The target is a DUF4325 domain-containing protein from Enterobacterales, possibly a single domain of it.

Target sequence: MSNVNIKLPRGDLASRRLAIPRRYQIEEAINGSNTVFLDLSEVESISESYADELFGVLTVKYGHEAVLQKVKISGAPKSVVKNIAIVIQRRKNEMLKKSVSVGSSFSYLATC

Starting nanobody, numbered sequentially along the chain: QVQLVESGGGSVQAGGSLRLSCAASGSISSFDLMAWFRQAPGKGREGVAVIASDGSTWDAVKGRFTISQDNAKNTLYLQMNSLKPEDTAMYYCAAEAEDSDSEVPDLELLMDYWGQGTQVTVSS

The two are predicted to dock like this:
Amino acid sequence: MSNVNIKLPRGDLASRRLAIPRRYQIEEAINGSNTVFLDLSEVESISESYADELFGVLTVKYGHEAVLQKVKISGAPKSVVKNIAIVIQRRKNEMLKKSVSVGSSFSYLATC
Amino acid sequence: QVQLVESGGGSVQAGGSLRLSCAASGSISSFDLMAWFRQAPGKGREGVAVIASDGSTWDAVKGRFTISQDNAKNTLYLQMNSLKPEDTAMYYCAAEAEDSDSEVPDLELLMDYWGQGTQVTVSS
């Protein structure tokens, strides 16, 4: 197990589309059995859509416990931490309502 | 030292409404976040609604649940409408202290103070 360090861009992270390549970097590291350290020290704000693409999608794919264990954030303003937490909670709630066990296929969630 | 006490729970038929209250022993303006969580028997505790000190809100049950606060009364509210049997749970009030510096992005782990809960039971 090794560490992968990723620094998020400075300023306001607003576009879901721009989050997609960062999410793929995180996924590649997780799939390689690495711990990911995300440096948010230059982030000033994060939109719901960017946070959902980066953290919400990961939560659906890997489950919340695995994301907390393998993805560590640092340097984030409190408002950014709060917004990420809310997005993750929304996705956790969606998974619970579908009565799907952690680690099962999520294609079922997309058709409901 | 901070005490949170929930009230307003009870039994109601499906389609009904309840308003939960959470009284704080200190000023609620000293919290960065306040939230409602719920836990059904045999399940994990889940976040239901959040209100931040800037007045912004989030709720998990779109169109049915509304979080609000009254700073003069030091009270947090959860208005629950169109209740369904799956809303049956113990409902908890929680708060994050203004001076918390946690960086874990998990609503439950961010909360410093918890109430003892109030039961909501929705019958079919």

Nothing here was measured experimentally: the structures and the effects on binding are all computational predictions.

The first variant carries A52S, in the binder's CDR2, and the prediction places it above the starting design. Neither alanine nor serine makes steady contact with the target in these models. Elsewhere, the binder's E103 loses a hydrogen bond to the backbone of target A76, and the binder's L107 stops packing against target A85 and I86. The contacts therefore do not explain the gain. A52S is carried forward, and this variant becomes the running best.

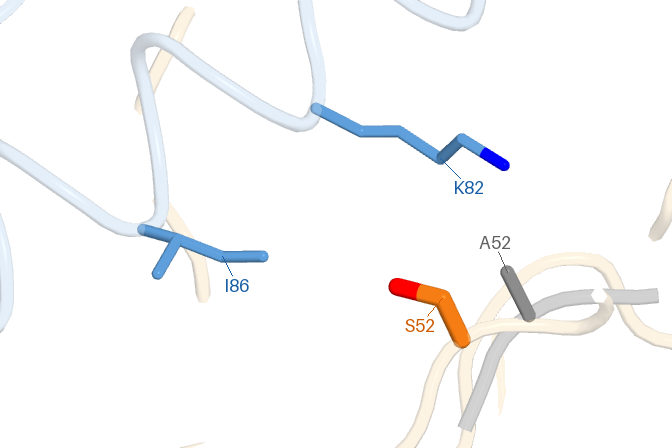
A52S near target K82 and I86, with the old side chain in gray, the new one in orange and target residues in blue. Dashes in these pictures mark polar contacts in a single prediction; only those that persist from model to model count as bonds in the text.

Against the running best, E103Q in CDR3 is predicted to make the nanobody a better binder. The glutamate rests on target S74 and hydrogen-bonds to the backbone of G75, where a strand gives way to a loop. Glutamine keeps these contacts, adds a hydrogen bond to the backbone of A76, and packs along the whole stretch from I73 to A76. A neutral amide can donate as well as accept hydrogen bonds and is cheaper to strip of water than a carboxylate, which probably suits this uncharged segment. E103Q joins A52S in the running best.

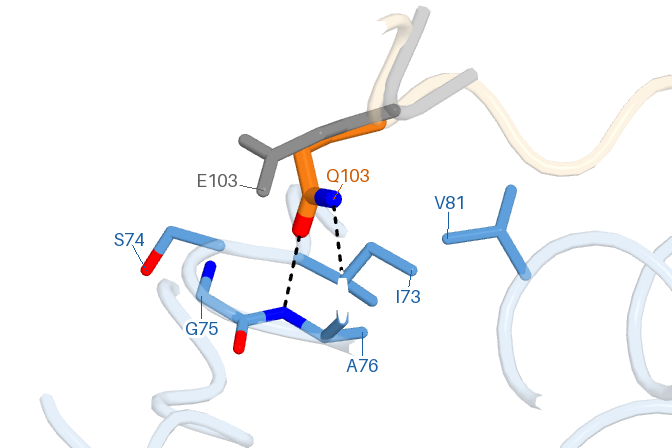
E103Q beside target I73, S74, G75, A76 and V81.

It would seem that P105F, also in CDR3, leaves predicted affinity about where it was. The proline sits against a hydrophobic patch formed by target I73 and the helical residues I84, A85 and I88. Phenylalanine gives up A85 but keeps the isoleucines and reaches on to F55, V67, L68 and V71. The patch evidently has room for a larger ring, yet the wider contact brings no clear benefit, perhaps because it is offset by the loss of proline's rigidity. The binder keeps P105.

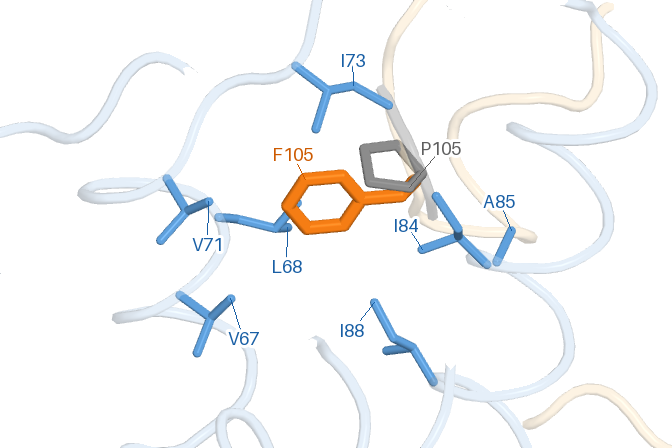
P105F among target V67, L68, V71, I73, I84, A85 and I88.

The P105G variant is predicted to bind far less tightly than the running best. Where proline packs against target I73, I84, A85 and I88, the glycine variant cannot be placed on the target with confidence, so its contacts are unknown. Glycine removes the hydrophobic side chain and loosens the backbone at once. Since phenylalanine is tolerated, the likely lesson is that this position needs nonpolar bulk, which proline is only one way to supply.

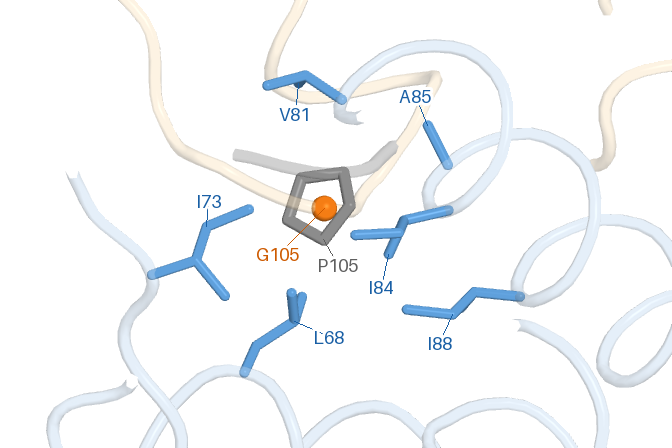
P105G with target L68, I73, V81, I84, A85 and I88.

As a result of L107I in CDR3, predicted affinity is lost. The leucine lies on the target helix at A85 and Q89, and isoleucine retains both while adding I86. The contacts alone do not account for the decline. Isoleucine branches closer to the backbone, which may strain the loop or seat the side chain less comfortably even as it touches more of the target. L107 stays.

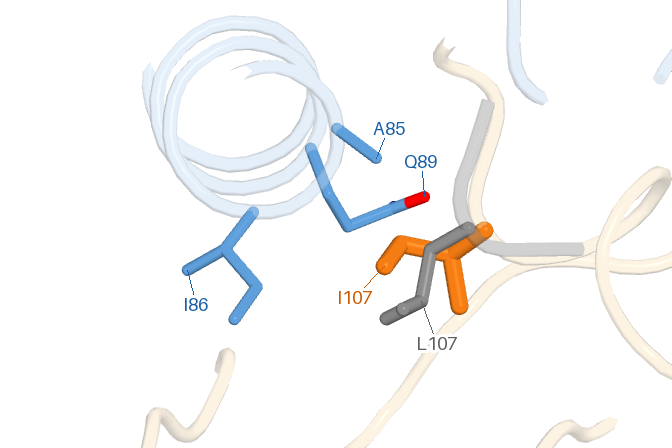
L107I against target A85, I86 and Q89.

Computation ranks L110S, farther along CDR3, below the running best. Leucine packs against target V81, whereas serine has no lasting contact with the target. A hydrogen bond that the binder's S52 makes to target K82 in the running best also disappears. A small polar side chain is a poor cover for a valine, and the lost hydrophobic contact plausibly combines with the lost hydrogen bond to weaken the interface. The substitution is dropped.

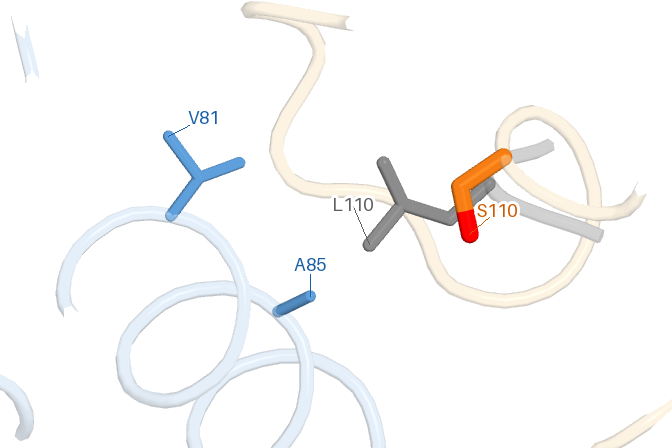
L110S near target V81 and A85.

L107A is predicted to leave the nanobody a far poorer binder than the running best. Leucine packs against target A85 and Q89, but alanine only grazes them. Its methyl group is apparently too short to bridge the distance to the helix. Taken with the isoleucine result, this suggests that both the reach and the shape of leucine matter.

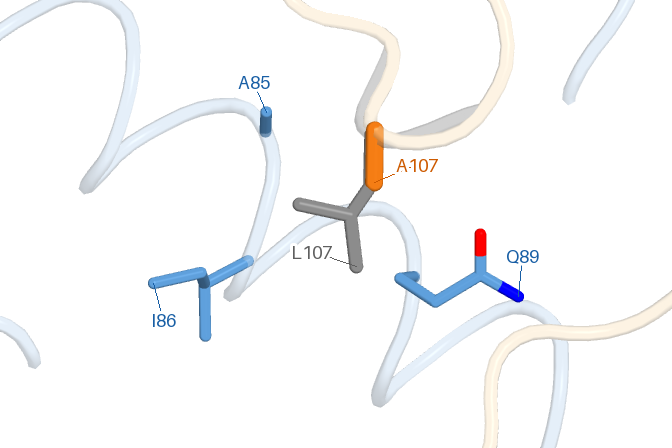
L107A opposite target A85, I86 and Q89.

Q103L, back in the earlier part of CDR3, appears to leave predicted affinity much lower. Of glutamine's packing along target I73 to A76, leucine retains only S74, and the hydrogen bonds to the backbone of G75 and A76 are gone. The binder's S52 gains packing against target K82, without rescuing the variant. Leucine is close to glutamine in size but has no polar group, so the result points to hydrogen bonding as what holds this side chain along the target loop. Q103 is retained.

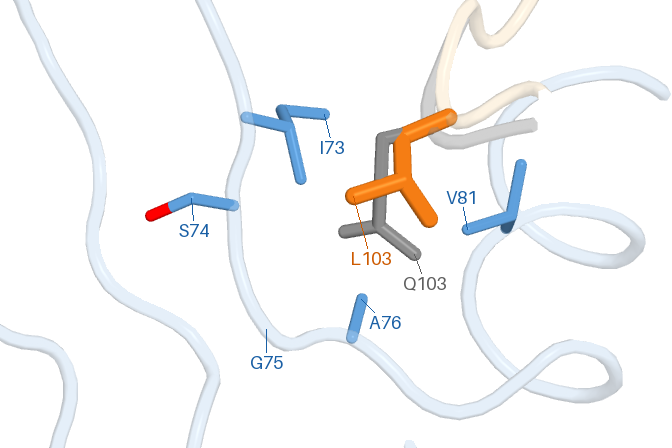
Q103L beside target I73, S74, G75, A76 and V81.

The S52D variant, altered in CDR2, is expected to bind about as tightly as the running best. Serine hydrogen-bonds to target K82, while aspartate packs against that lysine and forms a salt bridge with it. Pairing opposite charges looks attractive, but a carboxylate and a lysine are both well solvated, and the cost of shedding water may cancel the benefit. Either small polar residue seems acceptable, and S52 remains.

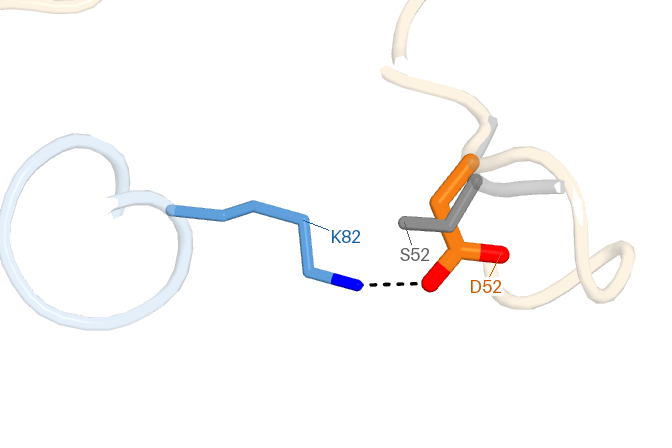
S52D next to target K82.

With Q103Y in CDR3, a large amount of predicted affinity is lost. Glutamine's close fit along target I73 to A76 and its backbone hydrogen bonds give way to glancing contact with I73, A76 and V81. The hydrogen bond from the binder's S52 to target K82 is lost as well. Tyrosine has a hydroxyl, but carries it at the end of a large, rigid ring that probably cannot present it where the amide sat. Hydrogen-bonding capacity seems to help here only in the right geometry.

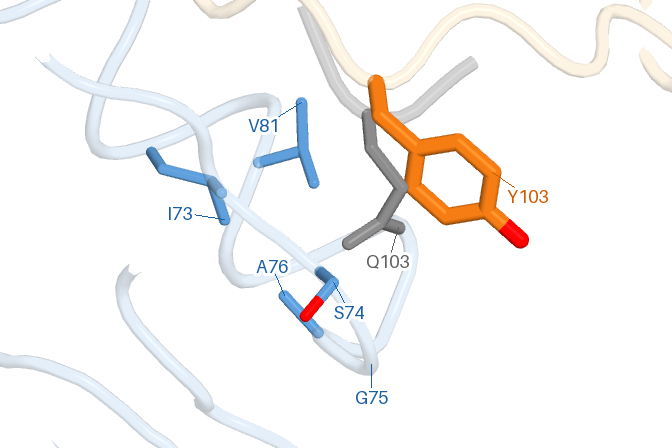
Q103Y with target I73, S74, G75, A76 and V81.

The prediction places E96W, near the beginning of CDR3, above the running best. The glutamate makes only marginal contact with target K78, whereas tryptophan packs against K78, V81 and K82 on the helix. An acid might seem the natural partner for lysines, but this one is scarcely engaged. A lysine also has a long hydrocarbon stem, and the broad indole ring probably gains by covering those stems together with the valine. E96W is carried forward with A52S and E103Q.

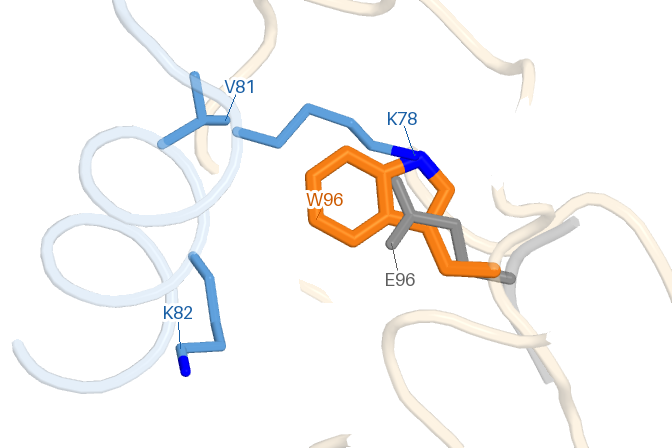
E96W against target K78, V81 and K82.

Against this new running best, the CDR3 substitution L107A is predicted to give a poorer binder. Leucine now packs only against target Q89, and alanine merely brushes A85 and Q89. A hydrogen bond appears between the binder's S53 and target K82 but does not make up the difference. The penalty is milder than before W96 was present, possibly because the tryptophan helps hold the interface together, yet leucine is still preferred.

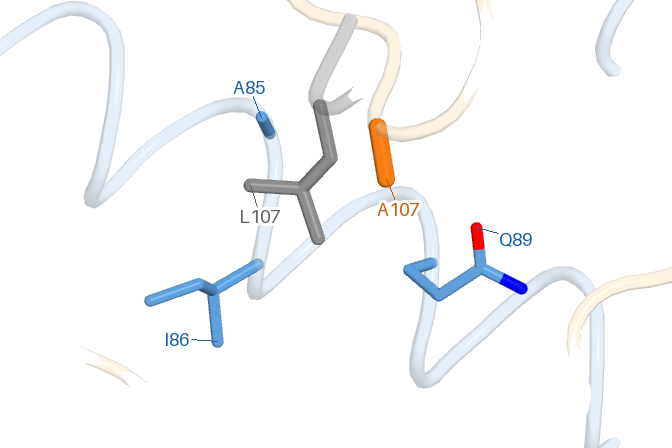
L107A, in the W96 background, opposite target A85, I86 and Q89.

At the same position, L107G would seem to leave predicted affinity far lower. The running best has leucine against target Q89, while the glycine variant yields no reliable bound arrangement. Removing the side chain altogether and adding backbone freedom may leave CDR3 unable to settle on the helix, although no trustworthy contacts are available to confirm this.

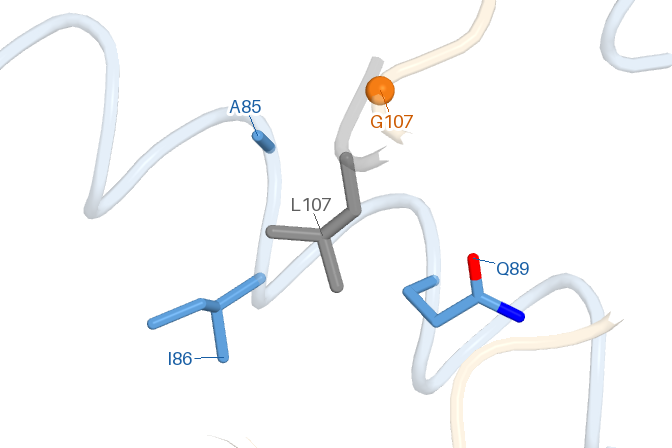
L107G, with the variant laid onto the earlier design's pose, near target A85, I86 and Q89.

The S100Y variant, also altered in CDR3, is predicted to bind less tightly than the running best. At this position the binder's backbone hydrogen-bonds to target K78. With tyrosine, that bond is lost and the residue packs against V81 instead. A backbone contact can still depend on the side chain, and the bulky ring probably shifts the loop out of position in exchange for packing that is worth less. The binder keeps S100.

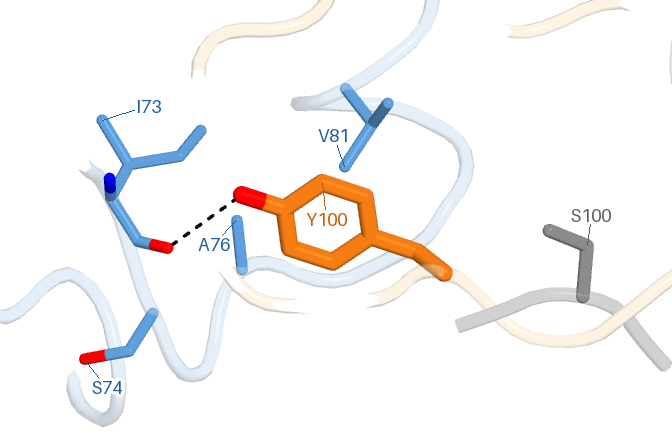
S100Y, with the old binder laid onto the new pose, near target I73, S74, A76 and V81.

As a result of Q103E, which restores the original CDR3 residue, predicted affinity falls. Glutamate keeps the packing on target S74 and the hydrogen bond to the backbone of G75, but loses the bond to A76 and the packing on I73, G75 and A76. This mirrors the earlier gain, so the preference for the amide holds with or without W96. Glutamate costs less than leucine or tyrosine did in the earlier background, consistent with its keeping part of the hydrogen bonding.

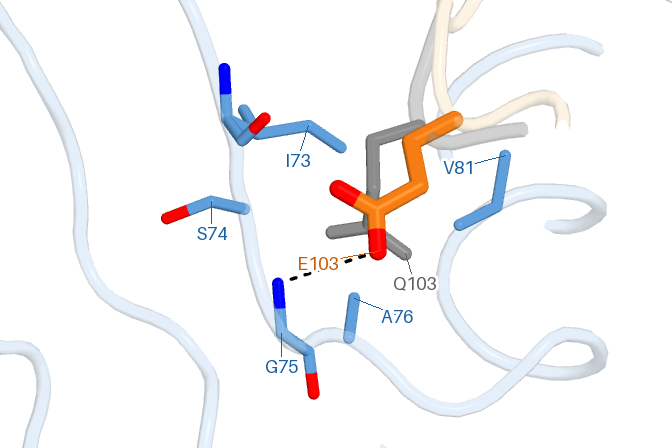
Q103E beside target I73, S74, G75, A76 and V81.

Computation puts L107T, in CDR3, far below the running best. Leucine packs against target Q89; threonine packs against A85 and Q89 and also hydrogen-bonds to Q89. Elsewhere, the binder's W58 trades target I86 for N93, and the binder's L33 picks up I86. These contacts do not by themselves explain so large a loss. Threonine is short and polar, and branches near the backbone as isoleucine does, so the binder may have to shift unfavorably to bring it against the helix. L107 is retained.

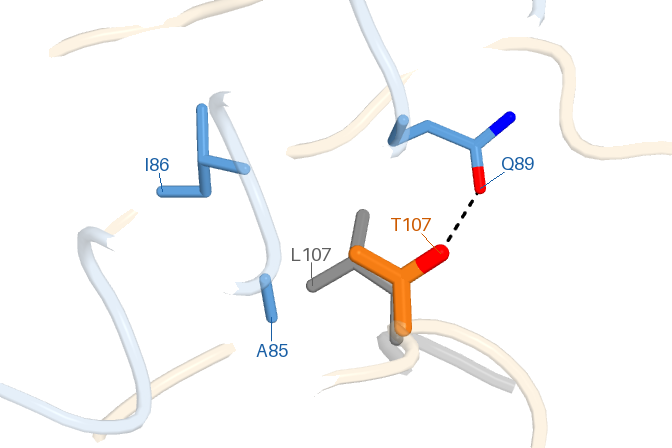
L107T against target A85, I86 and Q89.

The best design overall combines A52S, E96W and E103Q. It is predicted to bind far better than the starting nanobody, and its interface is modelled with confidence.

Final sequence: QVQLVESGGGSVQAGGSLRLSCAASGSISSFDLMAWFRQAPGKGREGVAVISSDGSTWDAVKGRFTISQDNAKNTLYLQMNSLKPEDTAMYYCAAWAEDSDSQVPDLELLMDYWGQGTQVTVSS

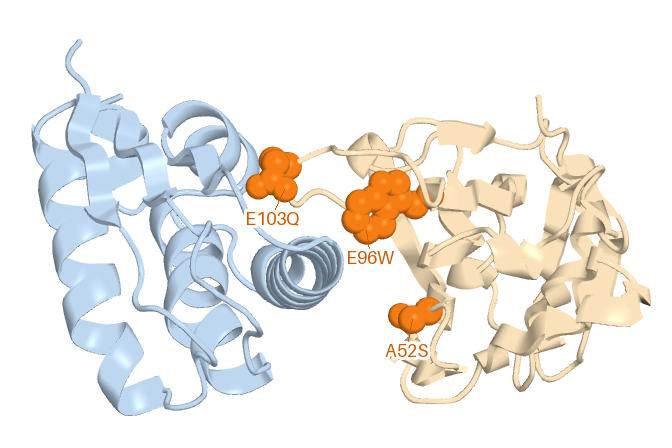
The whole final complex, with the target in pale blue, the binder in pale orange and the side chains that differ from the start as orange spheres.

The predictions favor a binder whose CDR3 covers the target helix from K78 to Q89 and the adjoining strand and loop from I73 to A76. Binder position 103 does best with glutamine, whose neutral amide suits the backbone of target G75 and A76. Position 96 benefits from a broad aromatic surface over target K78, V81 and K82. Position 105 needs nonpolar bulk against target I73, I84 and I88, with proline and phenylalanine serving about equally. Leucine is favored at 107, against target Q89, and at 110, against V81. Serine at 100 preserves a backbone bond to target K78, and serine or aspartate at 52 can engage K82.

Other binder residues support the modelled interface but were never varied: D32 forms a salt bridge with target K78, the backbones of A97 and E98 bond to the same lysine, L33 rests on K82, W58 lies across I86, Q89 and R90, and D106 meets H64 and L68.

The predictions argue against glycine at binder position 105 or 107, shorter or beta-branched side chains at 107, serine at 110, tyrosine at 100, and acidic, purely hydrophobic or bulky aromatic residues at 103. They also caution against judging a substitution by its new contacts alone, since wider packing at 105, a salt bridge at 52 and a hydrogen bond at 107 all come without a gain in predicted affinity.